# Side-chain swaps in a minibinder for carbon monoxide dehydrogenase subunit G

The starting design was a 92-residue minibinder that lay against subunit G of a bacterial carbon monoxide dehydrogenase, mainly through three helices. All structures and outcomes described here are computational predictions from a structural model, plausible but not measured by experiment.

Target: MQHASRSPMKLSGAYRFDVPRARLWQTLMDTSVVGSCIPGVSAFTPLGGDRYEIELSVRVGIVSGSYKGTLAITDAVEPESYRMTVEGSGARTEIRGSGSLALADDDEGTELSFEGDVQVTGVLARVGQRLMGTVAKSQIDRFFDCLRAKAAEG

Starting design: SFEFELDLSDEDRKIVRDILKDVFGDSDDPEVEIDFDNLRFRINGDDTFEELRADFAPLLIFIGLAYNISDEVIDSIFRQFMEQLTAYFASQ

The binder's second helix set Ile61 and Leu65 against target Val58, and Phe62 against a hydrophobic patch that included target Leu124, Leu131 and Val135. Its third helix covered target Val60 through Val63, where binder Asp71 and Asp75 hydrogen-bonded to the backbone. Binder Asp22, Asp29 and Asp55 formed salt bridges with target Arg130, Arg126 and Arg92, respectively.

Each candidate was compared with the template, meaning the best design up to that point. Every swap was made in the binder.

## Glu31→Asp and Pro58→Thr

This candidate ranked better and became the template. In the second helix, Pro58 had rested on target Ala91, whereas threonine reached target Leu124 and hydrogen-bonded to target Tyr67. Threonine also restores the backbone NH that proline lacks, which may have helped the helix. Loop residue 31 lost its hold on target Gln2, and binder Glu51 gained a salt bridge with target Arg92.

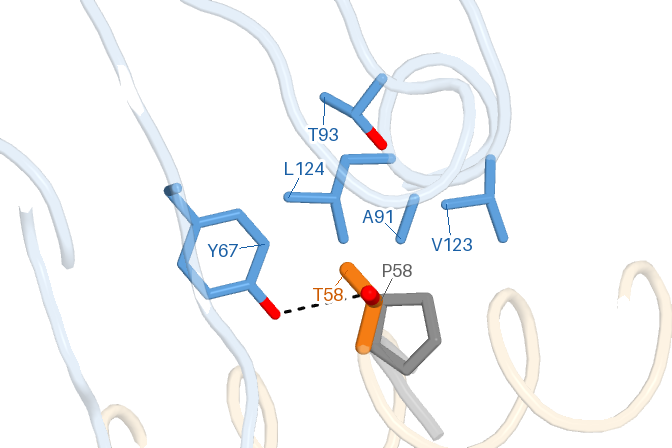
Pro58→Thr near target Tyr67, Ala91 and Leu124, with the old side chain gray, the new one orange and the target's residues blue. The close-ups each come from a single predicted structure, whose polar contacts are dashed; the text follows the consensus of the predictions, so the two can differ.

## Val23→Leu and Leu65→Met

Predicted affinity was lower with these swaps. In the first helix, Leu23 kept valine's contact with target Leu131 but lost target Val127. In the second, Met65 still met target Val58 and extended to target Gln139. Either longer side chain may have fitted less neatly.

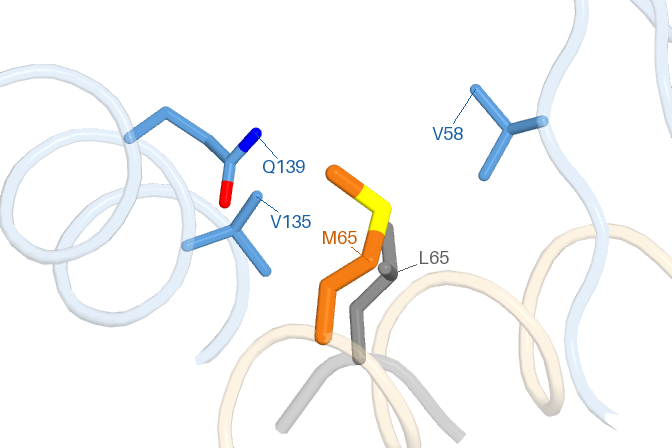
Leu65→Met beside target Val58, Val135 and Gln139.

## Asp22→Asn and Ala66→Pro

The pair was predicted to be strongly deleterious. Asp22 had grazed target Leu131, while Asn22 made a backbone hydrogen bond with target Arg130. Pro66 lost alanine's light touch on target Val135, and binder Phe62 left target Leu131. Proline removes a backbone hydrogen-bond donor and may have distorted the second helix.

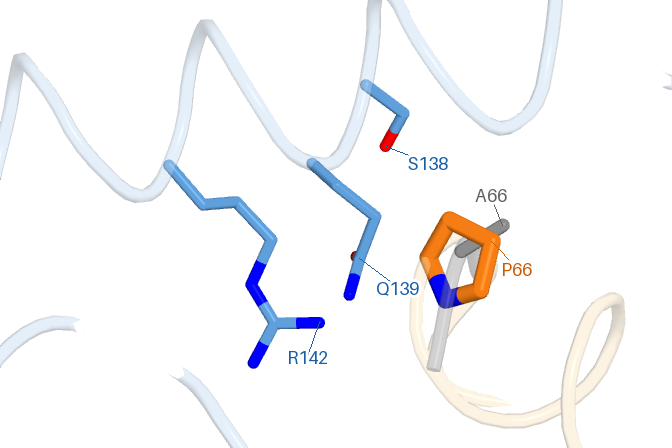
Ala66→Pro near target Ser138, Gln139 and Arg142, with the old binder laid onto the new pose.

## Phe24→Tyr, Glu51→Gln and Asp75→Leu

This candidate ranked far worse. Tyr24 gained a contact with target Val127, but uncharged Gln51 lost the salt bridge to target Arg92. In the third helix, Leu75 lay on target Val60 and Gly61, giving up aspartate's hydrogen bond to the backbone of target Ile62. Binder Arg79 also left that isoleucine. A hydrophobic side chain may have been a poor neighbor for this exposed backbone.

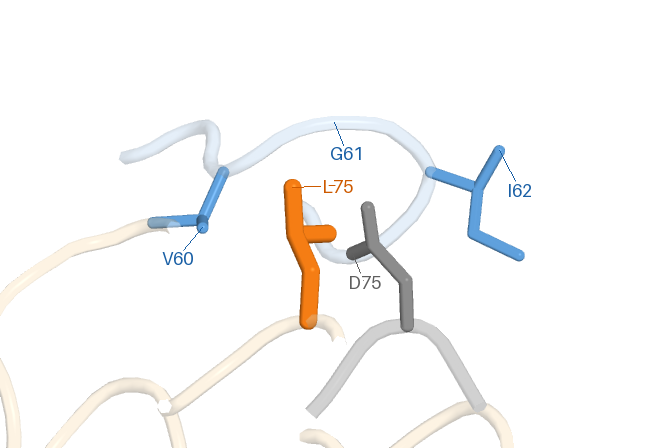
Asp75→Leu beside target Val60, Gly61 and Ile62.

## Asp47→Tyr and Asp75→Tyr

The two tyrosines were computed to be highly unfavorable. Loop residue 47 traded a salt bridge with target Arg92 for contact with target Arg126. Tyr75 touched target Ile62 without bonding to its backbone, and binder Arg79 again lost contact. This echoed the leucine result, although neither swap at 75 was tested alone.

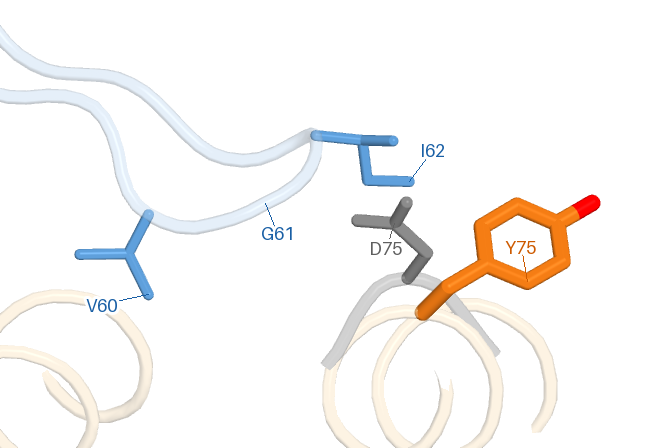
Asp75→Tyr beside target Val60, Gly61 and Ile62.

## Val32→Ile and Ala66→Leu

These swaps were predicted to be neutral, so the template stood. Ile32, on a strand, newly reached target Arg126, and Leu66 sat more fully on target Val135 than alanine had. The extra contact brought no evident benefit.

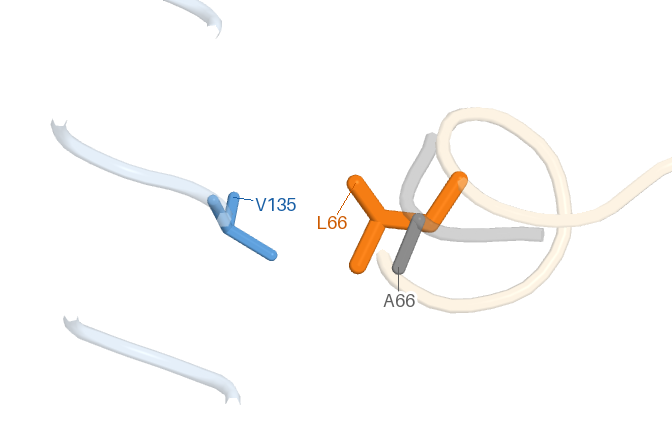
Ala66→Leu against target Val135.

## Ala54→Thr and Asp75→Ser

Predicted affinity was higher, and both swaps were carried forward. Thr54, in the second helix, kept alanine's contact with target Ala91 and added target Arg92. Ser75 preserved the hydrogen bond to the backbone of target Ile62, while binder Asp71 gained contact with target Val60. Serine may have supplied that bond without the cost of partly burying a charge.

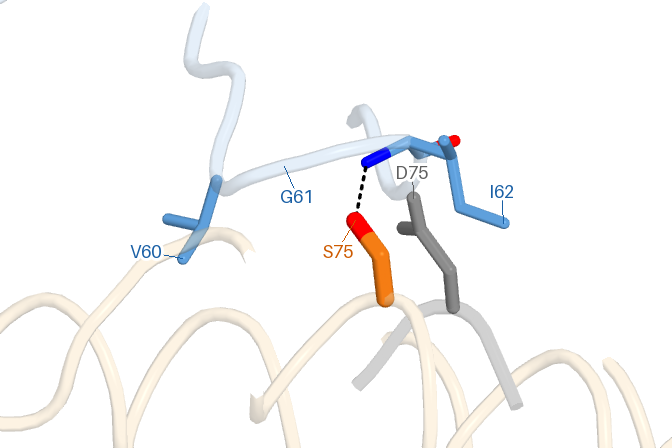
Asp75→Ser beside target Val60, Gly61 and Ile62.

## Ala66→Ser and Ile74→Asn

The candidate ranked worse. Residue 66 still met target Thr134 and Val135, and residue 74, in the third helix, still met target Val60. Both now placed polar groups against valines, a plausible penalty. Binder Asp26 also lost a salt bridge with target Arg130, and binder Phe62 slipped off target Leu131.

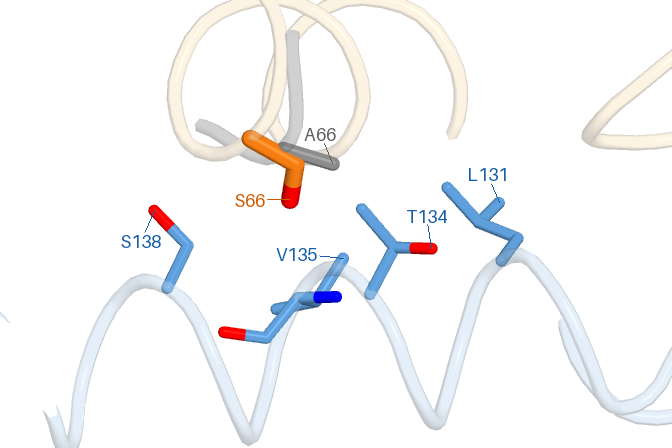
Ala66→Ser near target Leu131, Thr134, Val135 and Ser138.

## Ile61→Asp and Asp71→Pro

Predicted affinity was much lower. Asp61 hydrogen-bonded to target Tyr67, but lost isoleucine's contacts with target Val63 and Ser64 and put a charge against target Val58, probably at a high cost in desolvation. Pro71 gave up the hydrogen bond to the backbone of target Gly61 and only brushed target Val60. Binder Ser75 lost its hydrogen bond too.

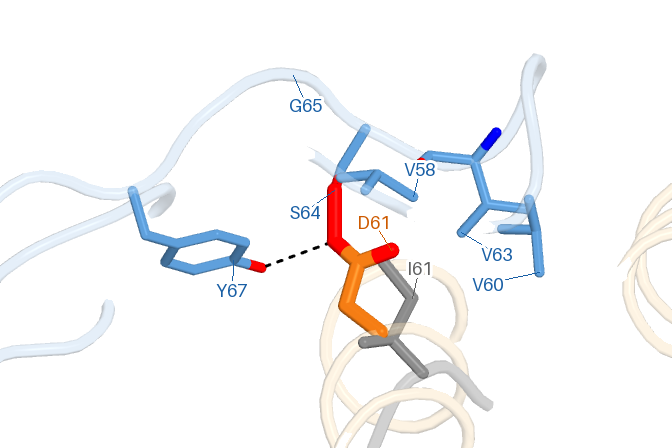
Ile61→Asp among target Val58, Val63, Ser64 and Tyr67.

## Phe62→Met and Ser75→Asn

The ranking was essentially unchanged, and neither swap was kept. Met62 held target Leu131 and Val135, exchanging target Tyr67 and Met132 for Leu124. Asn75 maintained the bond to the backbone of target Ile62. Each replacement apparently retained enough of the original chemistry, hydrophobic at 62 and polar at 75.

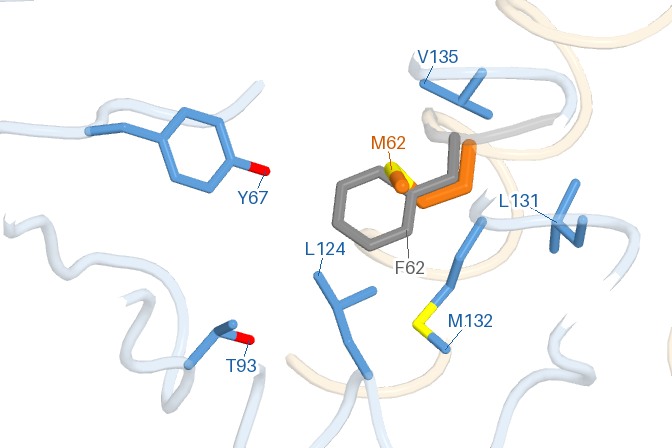
Phe62→Met among target Tyr67, Leu124, Leu131, Met132 and Val135.

## Val23→Ala, Gly25→Ala and Ala66→Gly

Together these swaps were predicted to be beneficial, and the candidate became the template. Ala23 settled onto target Leu131, which valine had only skimmed. Loop residue Ala25 newly brushed target Arg130, while Gly66 loosened the contact with target Thr134 and Val135. Binder Asp26 lost its salt bridge with target Arg130 but gained contact with target Gly128 and a hydrogen bond to the backbone of target Gln129. Smaller residues at 23 and 66 may have allowed this reseating, though no single swap could be credited.

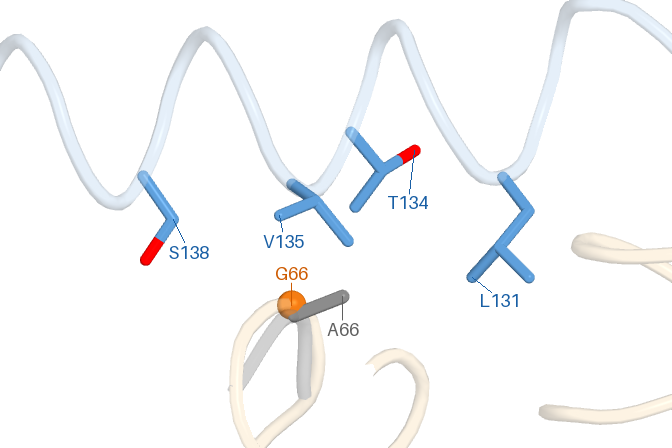
Ala66→Gly near target Leu131, Thr134, Val135 and Ser138.

## Asp22→Asn, Glu51→Lys and Ile74→Met

This combination was computed to be neutral and was set aside. Asn22 lost the salt bridge to target Arg130, and Lys51 replaced the one to target Arg92 with a like charge near target Arg92 and Arg126. Met74 stayed on target Val60. New hydrophobic contacts by binder Leu59 and Ile63 may have compensated. The result suggested that the earlier large losses owed more to Pro66 and Leu75 than to removing these acids.

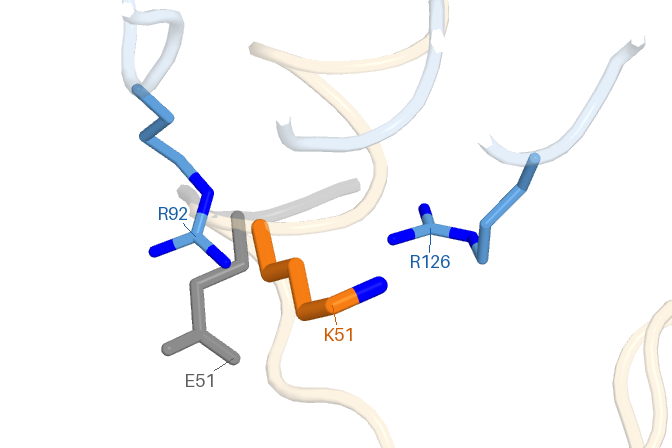
Glu51→Lys near target Arg92 and Arg126.

## Thr58→Ile and Ser75→Lys

Predicted affinity held about level, and the template was retained. Ile58, β-branched like threonine, covered the same target Val123 and Leu124. Lys75 touched target Ile62 without serine's hydrogen bond. That bond therefore seemed dispensable, and its loss alone was unlikely to explain the leucine and tyrosine results.

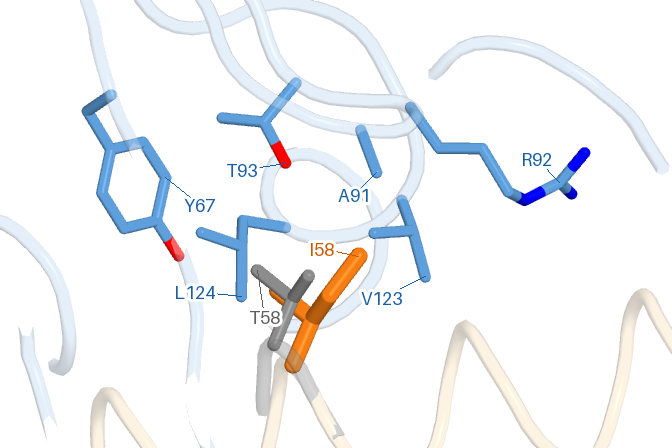
Thr58→Ile near target Tyr67, Val123 and Leu124.

## Thr58→Tyr and Asp71→Met

The candidate ranked far below the template. Tyr58 left target Val123 and Leu124 for target Gly65, Tyr67 and Ala91, bonding to the backbone of target Ser66. Its ring may have been too large for the original site. Met71 stayed on target Val60 and Gly61 but, like proline, could not make aspartate's hydrogen bond.

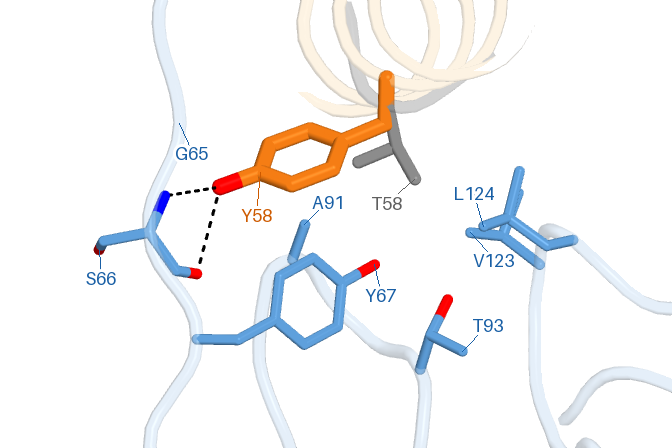
Thr58→Tyr among target Gly65, Ser66, Tyr67, Ala91 and Leu124.

## Asp22→Tyr, Val32→Phe and Gly66→Phe

The three aromatics were computed to be unfavorable. Tyr22 lay on target Arg130 and Leu131 without the salt bridge, Phe32 pressed more fully on target Arg126, and Phe66 reached target Val135 and Gln139. Binder Asp26 lost its bond to the backbone of target Arg130, and binder Ser27 left target Val127. The added bulk may have unseated that binder loop.

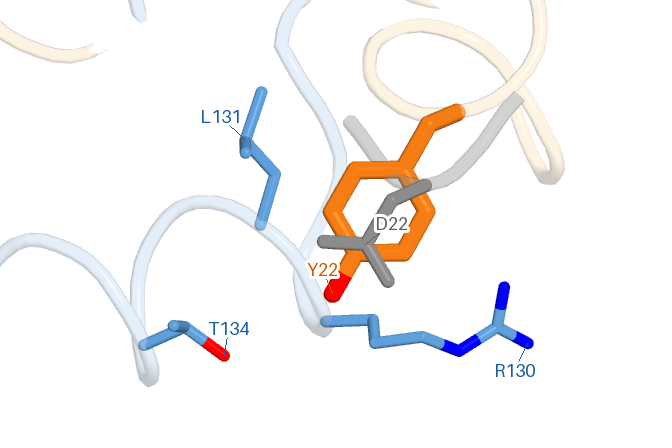
Asp22→Tyr beside target Arg130, Leu131 and Thr134.

## Thr54→Glu and Ser75→Asn

These swaps ranked alongside the template and were not adopted. Glu54 kept target Ala91 but lost target Arg92, forming no salt bridge despite their opposite charges. Asn75 again bonded to the backbone of target Ile62 and added contact with target Gly61.

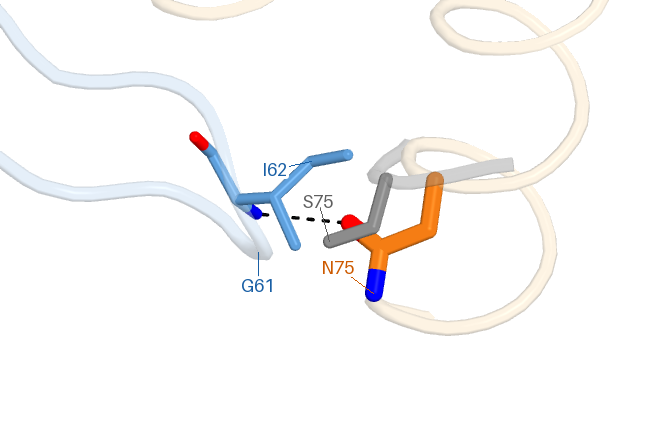
Ser75→Asn beside target Gly61 and Ile62.

## Asp29→Ser and Leu65→Ala

No clear change in affinity was predicted, so the template remained. Loop residue 29 lost its salt bridge with target Arg126, but binder Asp31 formed one, perhaps standing in for it. Ala65 gave up target Val58 and Gln139 while keeping a backbone hydrogen bond with target Ser138. The contacts did not explain why that lost packing was tolerated.

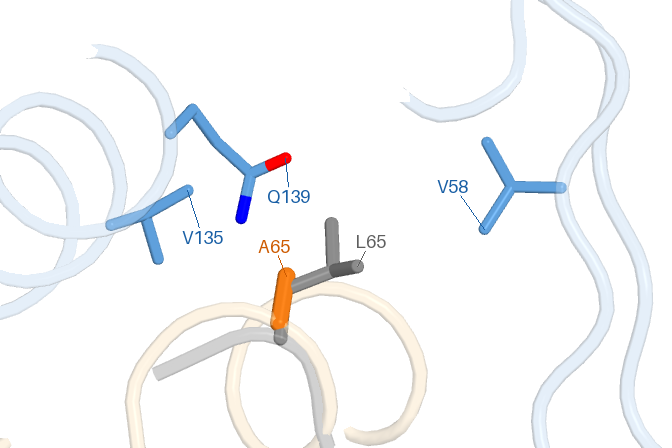
Leu65→Ala near target Val58, Val135 and Gln139.

## Asp26→Ser and Leu60→Tyr

This pair was predicted to be deleterious. Ser26 lost all steady contact, including aspartate's bonds to the backbone of target Gln129 and Arg130. In the second helix, Leu60 had only grazed target Val63, whereas tyrosine lay against it and bonded to the backbone of target Val60. Those gains apparently did not offset the loosened binder loop.

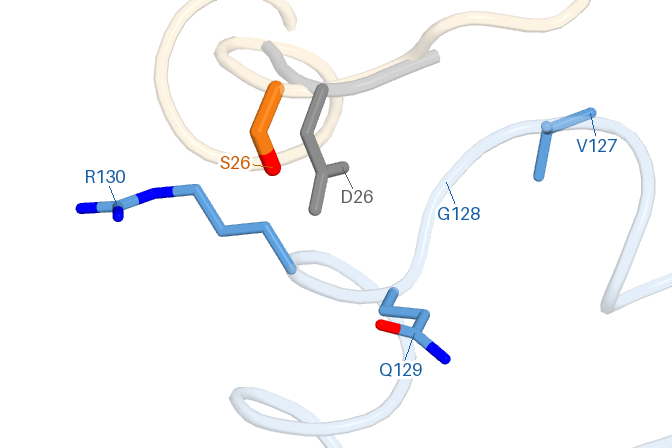
Asp26→Ser beside target Val127, Gly128, Gln129 and Arg130.

## The final design

The best design carried Val23→Ala, Gly25→Ala, Glu31→Asp, Ala54→Thr, Pro58→Thr, Ala66→Gly and Asp75→Ser. It ranked far better than the start, and its interface was predicted with confidence.

Final design: SFEFELDLSDEDRKIVRDILKDAFADSDDPDVEIDFDNLRFRINGDDTFEELRTDFATLLIFIGLGYNISDEVISSIFRQFMEQLTAYFASQ

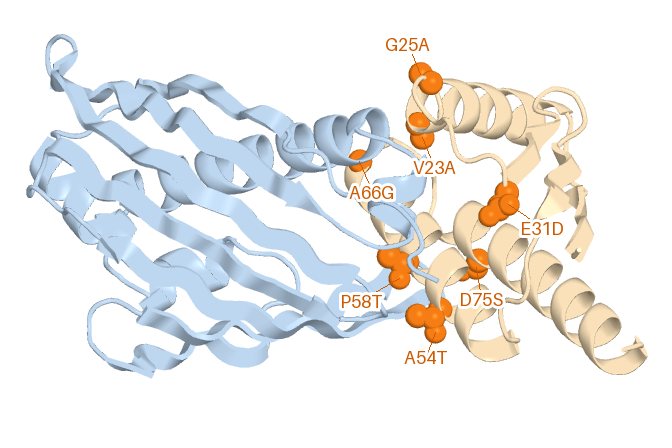
The final complex, with the target pale blue, the binder pale orange and side chains that differ from the start as orange spheres.

## What the predictions favored

Because swaps always came in groups, preferences at single positions remained inferences. The predictions favored a hydrophobic center, with binder Ile61 on target Val58 and Val63, and phenylalanine or methionine at binder 62 on target Leu124, Leu131 and Val135. Threonine or isoleucine at binder 58 suited target Val123 and Leu124. On the target's Val60 to Val63 stretch, they favored a hydrophobic residue at binder 74, alongside Phe78, and a hydrophilic one such as serine or asparagine at 75.

Aspartates at binder 26 and 71 bonded to the target backbone, and every candidate that replaced either ranked worse. Acids also paired with target Arg92, Arg126 and Arg130, although the salt bridges from binder 22, 29 and 51 each appeared expendable. The best design had small residues at binder 23 and 66, but the tolerance of Leu66 argued against a strict size rule.

The predictions argued most strongly against proline at binder 66 or 71, methionine at 71, aspartate at 61, tyrosine at 58, and leucine or tyrosine at 75. Larger side chains often added contacts without raising predicted affinity.